# Designing a minibinder against a PaaI family thioesterase

The target was a PaaI family thioesterase from Hyphomicrobiales, and the starting design was a helical minibinder of 65 residues. All structures and changes in binding described here came from computational prediction, and none was measured experimentally.

Target sequence: MSAAPPTASPSAVPPGFKLMLPNDGFMSNNGPYYLRRITEGGYAYGFQSDERHRNPNNVLHGGAVIGFLDTIMGHFAASSAKRPTATIGFDCRFLASAPPGAWIEGRVIMRRLARTLAFVDGEALADGKLLVAASGIFKVFEG

Starting design: MNYKFISFLLYIVHQIDDDAAQDELIDLIKNGLTEEKLKKFREKYKTKFGDDLYNVFIKEIRKQQ

Structure prediction before any mutation:
């Protein structure tokens, strides 16, 4: 289990979500990040935000949201390819804000999975409002 | 196994639809997963750990040799 203890029983985490693994390094310092398996071999993702993620304008820091998106898009790329991956391109559009403490829903779509590349789009939402839309390119390692 | 491959294997553990199986496999990965241990795990959880995942894990183990 992760080196950093999760917040014991956060009441805002929806039923069925589990802490993403490995929960160390960036993920433990900037999370917590969650996932739940869905029936088609995909995942619903979540990010429990709090005051650590606040920016100077008292909303969620854009860096916190894109850190979450890069993580879940990379997870989906690696899980789908069944190979290690690394981000080689990431761009996004910041479309709306949310307060610290919001549960952030993450959605991902595989646009294309090739032998050495995965193209994954991601969206972060709070209460159905689209906060960030992203496009990513991931190198798929054969090794 | 180096950290890169441990992290990857932990990512795909989430594909197993059984919490006890996940926890046991996580422990095996962290404590040095061998081909012998993987085969024993497969037999114990054969309805939850199919050939596709087994082949991914065995390939990664053999690459470390």
């Amino acid at each position: 289990m992760s080196a950093a203890p999760p917040t014991a029983s956060p009441s805002a985490v929806p039923p069925g979500f589990k802490l993403m693994l490995p929960n160390d390094g960036f993920m433990s310092n900037n999370g917590p990040y969650y996932l739940r398996r869905i029936t088609e071999g995909g995942y619903a993702y979540g990010f429990q935000s709090d005051e650590r993620h606040r920016n100077p304008n008292n909303v969620l820091h854009g860096g916190a949201v894109i850190g979450f998106l890069d993580t879940i898009m990379g997870h989906f790329a690696a899980s789908s390819a069944k190979r290690p991956t690394a981000t080689i391109g990431f761009d996004c559009r910041f479309l709306a804000s949310a307060p610290p403490g919001a549960w952030i829903e993450g959605r991902v779509i595989m646009r294309r999975l090739a032998r050495t590349l995965a193209f994954v789009d991601g969206e972060a939402l709070a209460d159905g409002k689209l906060l960030v839309a992203a496009s990513g390119i991931f190198k798929v390692f054969e090794g | 196994m180096n950290y890169k491959f441990i992290s990857f294997l932990l990512y795909i553990v989430h594909q197993i639809d059984d919490d006890a199986a996940q926890d046991e496999l996580i422990d095996l990965i962290k404590n040095g997963l061998t081909e012998e241990k993987l085969k024993k795990f497969r037999e114990k959880y054969k309805t939850k750990f199919g050939d596709d995942l087994y082949n991914v894990f065995i390939k990664e183990i053999r690459k470390q040799q």

The binder lay with helix 1 across the site. Its F8 rested on the target's K82–P84 loop, while S7, L10 and Y11 met the target's P22, with Y11 also reaching L21 and H75. Binder H14 and Q15 sat by the target's L35, R37, Y43 and S79. Around them, binder Y3 hydrogen-bonded to target D24, and binder D17 and D19 formed salt bridges with target R37 and K18. Helix 4 ran past the target's K82, R83 and C-terminus.

Each mutant was made from the baseline, the best design up to that point, and compared with it.

## Helix 1 and its flanking helices

The first mutant combined H14Y, Q15S and I26L, and predicted affinity was essentially unchanged. Tyrosine kept the histidine's hydrogen bond to the target's L21 backbone and its contact with L35, but leaned on K18 instead of L21 and Y43. The shorter serine lost glutamine's hydrogen bonds to target S79, and L26 covered target L21 as isoleucine had. Binder L10 and Y11 also drew away from target P22. Gains and losses may have cancelled, and the starting design remained the baseline.

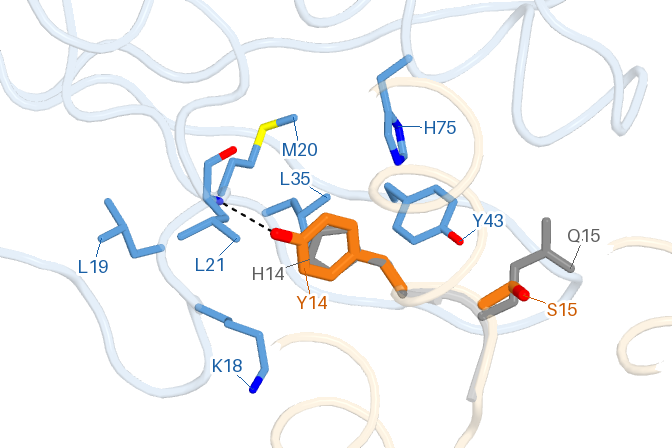
H14Y and Q15S near target K18, L21, L35 and Y43, with old side chains in gray, new ones in orange and target residues in blue. These views use one predicted model apiece and draw its polar contacts as dashes; some don't hold up in repeat predictions, and the text doesn't count them.

K59A, in helix 4, also ranked about level and was not kept. Lysine had placed a positive charge near the target's R83, whereas alanine made no lasting contact. Any repulsion there was apparently too mild to matter.

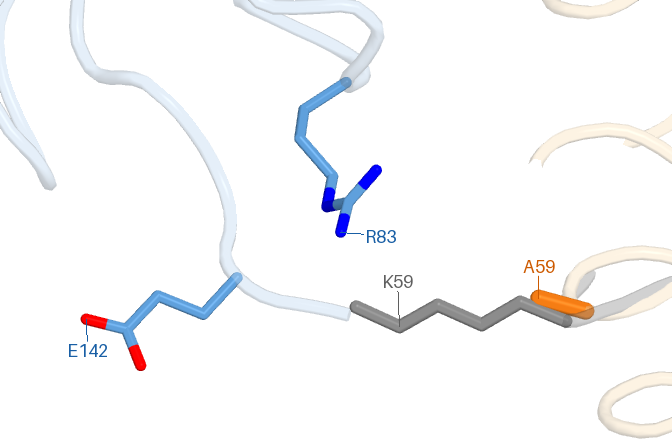
K59A beside target R83 and E142.

With F5L, I12R, Q15N and K63L, the modelled interaction got weaker. No reliable pose emerged, so only the old contacts offered clues. I12 had grazed target A78 and S79, and arginine there may have been unwelcome so close to the target's basic residues. Q15N shortened the side chain bonded to target S79, and K63L replaced a contact with target G143. F5 had been outside the interface.

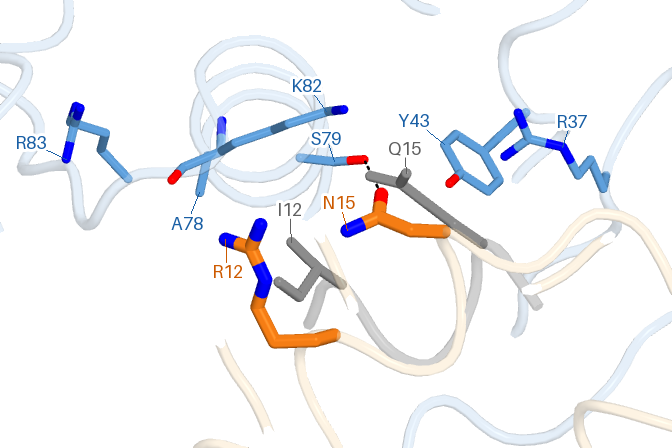
Q15N and I12R with target R37, Y43, A78, S79, K82 and R83.

Y3R, F8I, Y11N and V56D together ranked worse, again without a dependable pose. This mutant removed the rings lying on the target's K82–P84 loop and on L21, P22 and H75, and replaced the binder's partners for target D24 and K82. Lost nonpolar surface was a plausible cause, though no single substitution could be blamed.

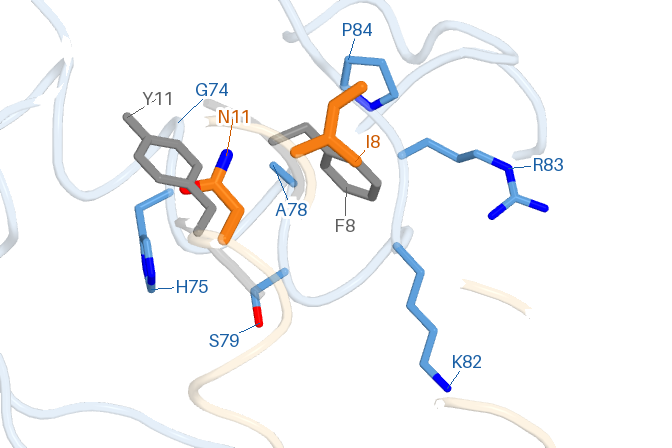
Y11N and F8I by target H75, A78 and the K82–P84 loop.

## Around the target's Y43, H75 and K82

Q15E alone raised predicted affinity and became the baseline. Glutamine had hydrogen-bonded to target S79. Glutamate, nearly the same shape but negatively charged, formed a salt bridge with target K82, hydrogen-bonded to Y43 and lay against S79, while keeping the backbone bond to R37. Binder L53 also settled against target K82. An acid probably suited this spot because the target flanked it with positive charges.

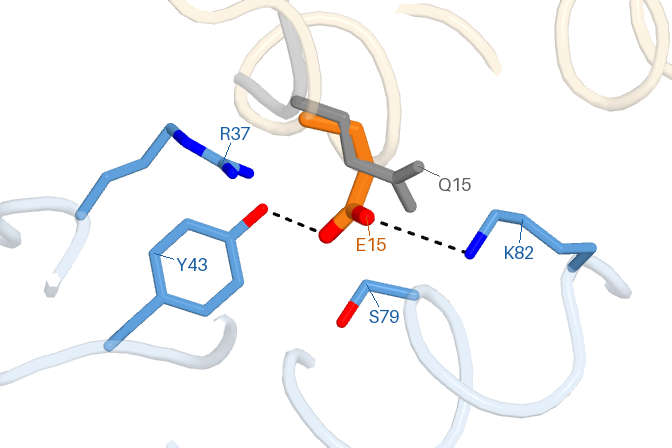
Q15E among target R37, Y43, S79 and K82.

The modelled interaction grew stronger with F5A, Y11F and H14W, and all three were carried forward. Tryptophan gave up histidine's hydrogen bond to the target's L21 backbone but spread over K18 as well as L21, L35 and Y43. Phenylalanine moved away from target L21 and P22 toward G74 and A78, staying on H75. Position 5 remained out of contact. The broad indole may have filled its largely nonpolar patch better, but this mutant could not separate the contributions.

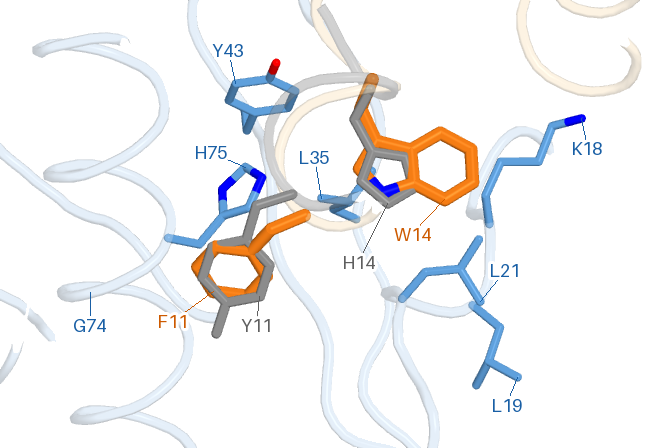
H14W and Y11F with target K18, L21, L35, Y43, G74 and H75.

Predicted affinity fell sharply with Y3T, E15M and I16L. Methionine still lay on target S79 and K82 but could offer neither the salt bridge nor the side-chain hydrogen bond to Y43. T3 did not reach target D24, and L16 lost a glancing contact with target R37. Binder F11 also slipped off target G74 and A78. The missing carboxylate was a likely contributor.

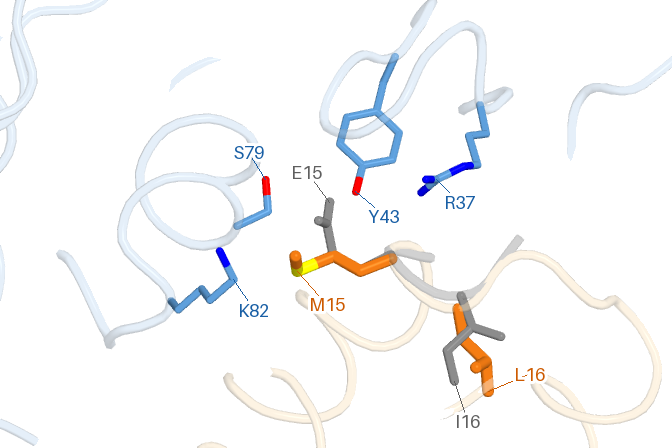
E15M and I16L near target R37, Y43, S79 and K82.

E15A by itself ranked far worse and left no trustworthy pose. A methyl group could not reproduce glutamate's bonds to target K82 and Y43 or cover the same surface. Because nothing else changed, this showed that the modelled interface depended heavily on the E15 side chain.

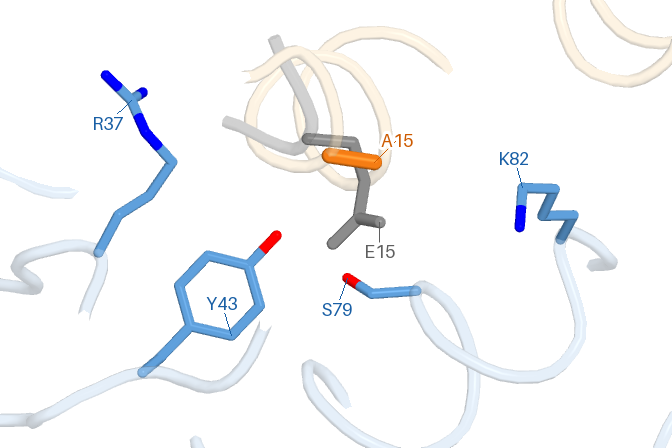
E15A with target R37, Y43, S79 and K82.

The combination of Y3L, D52E and V56I was expected to reduce affinity. E52 gained a contact with target K82, though no salt bridge, and I56 rested on that lysine as valine had. Leucine, however, could not make tyrosine's hydrogen bond to target D24. Binder F11 shifted from target G74 and A78 toward L21 and P22, and E15 left target S79. Extra bulk around K82 evidently did not offset these changes.

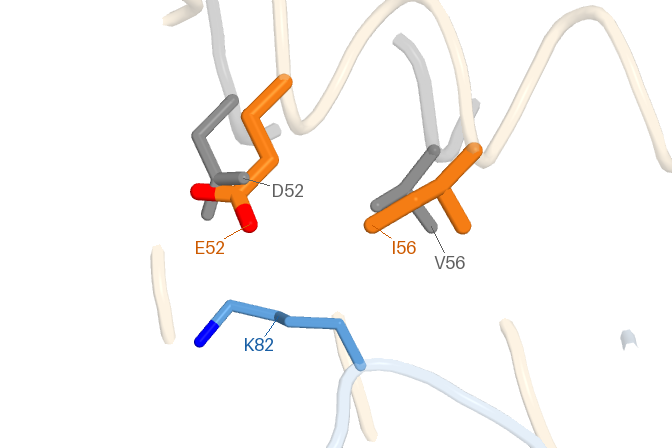
V56I and D52E next to target K82.

The reversion F11Y made no real difference to predicted affinity, so phenylalanine stayed. Tyrosine returned to target L21 and P22 in place of G74 and A78, and both residues kept their packing and backbone hydrogen bond with H75. Either ring appeared acceptable, suggesting that the earlier triple mutant owed its gain to H14W or F5A, of which only H14W touched the target.

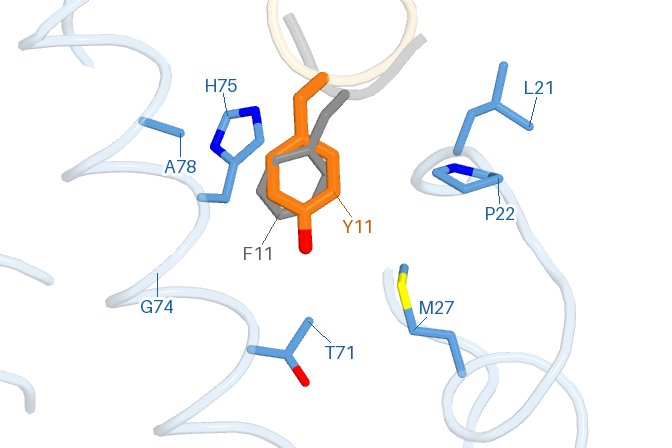
F11Y among target L21, P22, G74, H75 and A78.

## The target's L21–P22 loop and its surroundings

L10D, D17S and I26F made the modelled interaction much weaker. Leucine had covered target L21 and P22, whereas aspartate reached only P22 and brought a charge to a nonpolar surface. S17 lost the salt bridge to target R37, while F26 stayed on target L21. Binder F11 also left target G74 and A78. Both the lost hydrophobic cover and the lost charge pair could have contributed.

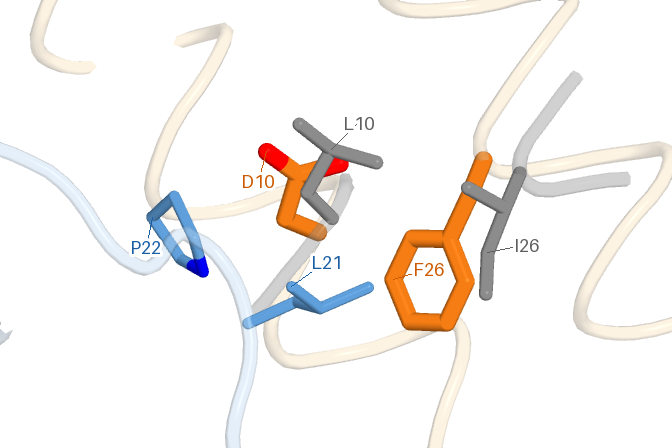
L10D and I26F beside target L21 and P22.

A mutant carrying F8M, L10A, Q22L and L53V ranked far below the baseline and could not be placed reliably. It exchanged the ring on the target's K82–P84 loop for a flexible chain and shortened the residues covering target L21, P22 and K82. Q22 had only brushed target K18 and R37. Thinner packing on both sides of helix 1 may explain the result.

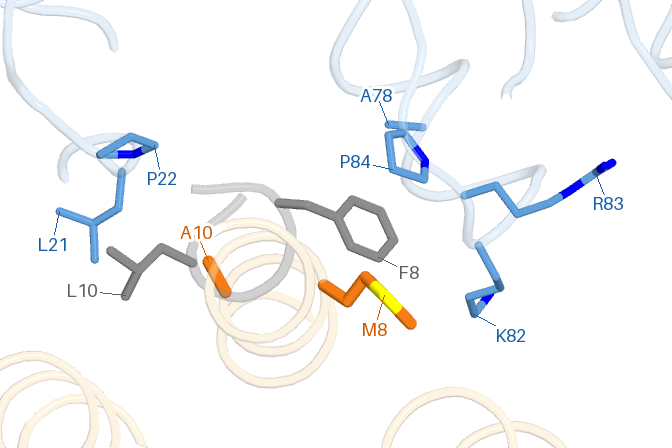
L10A and F8M, laid onto the earlier design's pose, with target L21, P22 and K82–P84.

S7L, I26V, V56P and K59N were expected to reduce affinity greatly, and no convincing pose was found. In the baseline, S7 had touched target P22, I26 target L21 and V56 target K82, while K59 only skimmed target E142. Proline lacks the backbone NH that a helix needs, so V56P may have distorted helix 4, although the other substitutions could not be excluded.

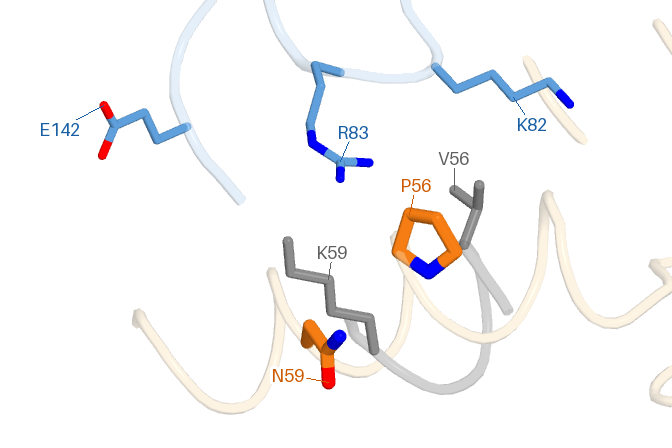
K59N and V56P near target K82, R83 and E142.

Predicted affinity dropped with K4R, F11W and W14H. W11 retained the packing on target G74, H75 and A78, and exchanged the backbone hydrogen bond with H75 for a bond to the L21 backbone. H14 stayed on target L35 and Y43 but no longer covered K18 or L21, and R4 hardly reached target F141. The result was consistent with the larger ring being more useful at position 14 than at 11.

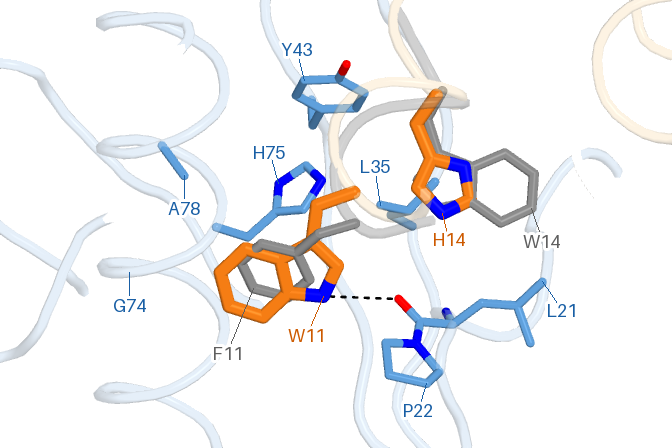
W14H and F11W with target L21, L35, Y43, G74, H75 and A78.

L10V, E15M, I16N and E60R together ranked much worse, with no credible pose. Glutamate's bonds to target K82 and Y43 were again made impossible, and the side chain over target L21 and P22 was shortened. I16 and E60 had made only marginal contacts. Given E15A, losing the glutamate was the leading suspect.

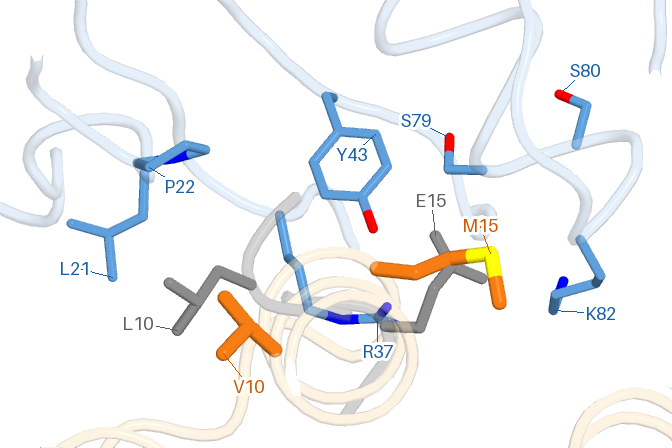
E15M and L10V, laid onto the earlier design's pose, with target L21, P22, R37, Y43 and K82.

## The target's K82–P84 loop and adjoining helix

The modelled interaction weakened with F8E, D52E and V56Q, and the binder adopted a different pose. F8 had lain on target K82, R83 and P84, and V56 on K82, but none of the new residues held a contact. Despite its positive charge, this loop seemed to need nonpolar cover at these positions, presumably for its proline and the aliphatic stems of its basic side chains.

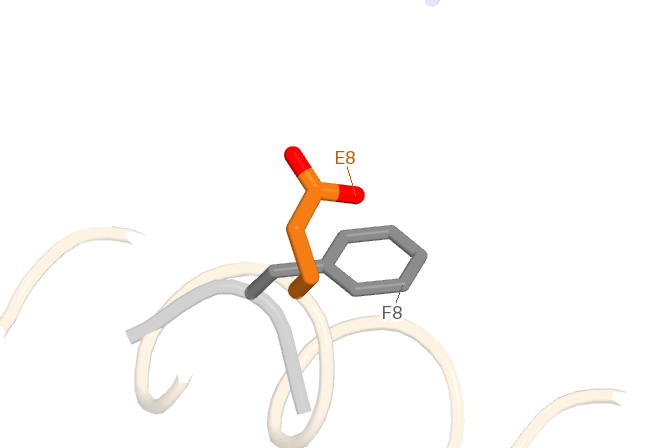
F8E, with the old binder laid onto the new pose and no target residue close enough to be drawn.

F11D, D17K, V56I and E60N lowered predicted affinity steeply. D11 still touched target H75 and A78 but lost G74, putting a small charged group where a ring had been. K17 replaced the salt bridge to target R37 with only a backbone hydrogen bond, and carried the same charge as that arginine. I56 stayed on target K82, and N60 made no contact. Binder L10 and W14 also lost target P22 and L21 respectively, suggesting wider disruption along helix 1.

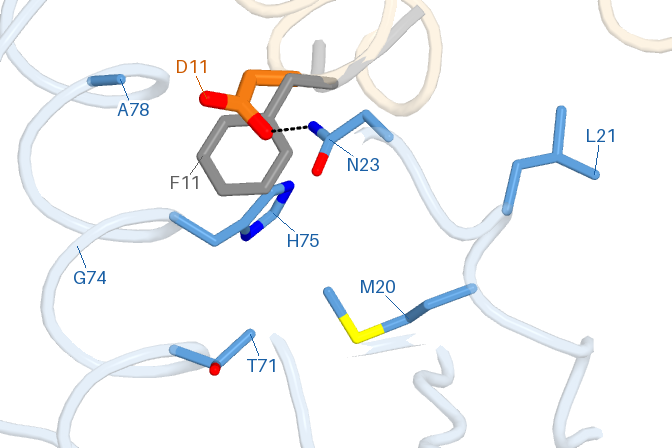
F11D with target L21, T71, G74, H75 and A78.

I6V, E43K, K59R and Q64N were expected to enhance affinity, and this mutant became the baseline. Lysine 59 had only skimmed target E142, whereas arginine hydrogen-bonded to the target's K82 backbone and lay against R83 despite their like charges. Guanidinium groups can stack, which may have made that pairing tolerable. Binder F11 and I12 gained contacts with target P22 and A78 respectively, while E15 lost its packing on target Y43. The other substituted positions stayed out of contact, making K59R the most plausible contributor, though it was never tested alone.

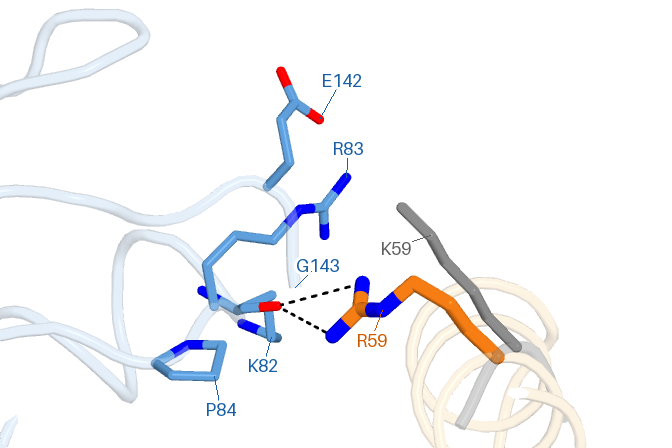
K59R beside target K82, R83, P84, E142 and G143.

F8M, F11L, I12H and D52Y ranked far worse and gave no reliable pose. Both phenylalanines became aliphatic residues, and a more polar histidine replaced the isoleucine on target A78 and S79. D52 had not been in contact. Hydrophobicity alone may have been insufficient at positions 8 and 11, where flat rings had covered broad surfaces.

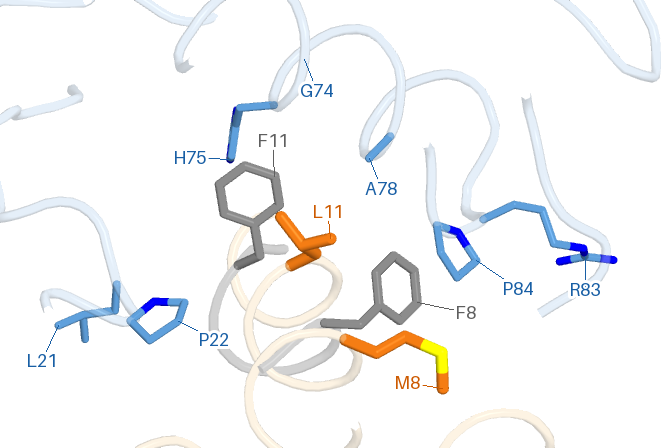
F11L and F8M with target L21, P22, H75, A78, R83 and P84.

## The resulting design

The best design carried F5A, I6V, Y11F, H14W, Q15E, E43K, K59R and Q64N. It ranked far better than the start and had a confidently predicted interface, in which E15 formed salt bridges with both R37 and K82 of the target.

Final design: MNYKAVSFLLFIVWEIDDDAAQDELIDLIKNGLTEEKLKKFRKKYKTKFGDDLYNVFIREIRKNQ

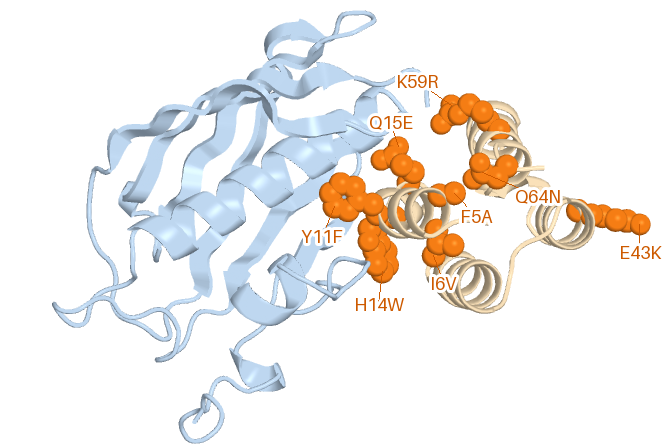
The final complex, with the target in pale blue, the binder in pale orange and side chains that differ from the start as orange spheres.

## What this target wants from a binder

The predictions favored a helix presenting an acid beside a row of aromatic and nonpolar side chains. The clearest preference was for glutamate at binder position 15, among target R37, Y43 and K82. Position 11 accepted phenylalanine or tyrosine against target H75. Evidence from combined substitutions supported tryptophan at 14 over target K18, L21, L35 and Y43, phenylalanine at 8 on the target's K82–P84 loop, and leucine at 10 on target L21 and P22.

At the edges, the better-ranked designs kept Y3 for target D24, D17 for target R37, I12 near target A78, and nonpolar residues at 53 and 56 against target K82. Arginine at 59 was a promising addition by the target's K82 backbone.

The predictions argued against replacing E15 with alanine or methionine. Less directly, they discouraged acids at 8, 10 or 11, removing the rings at 8 and 11, losing the negative charge at 17, and putting proline in helix 4.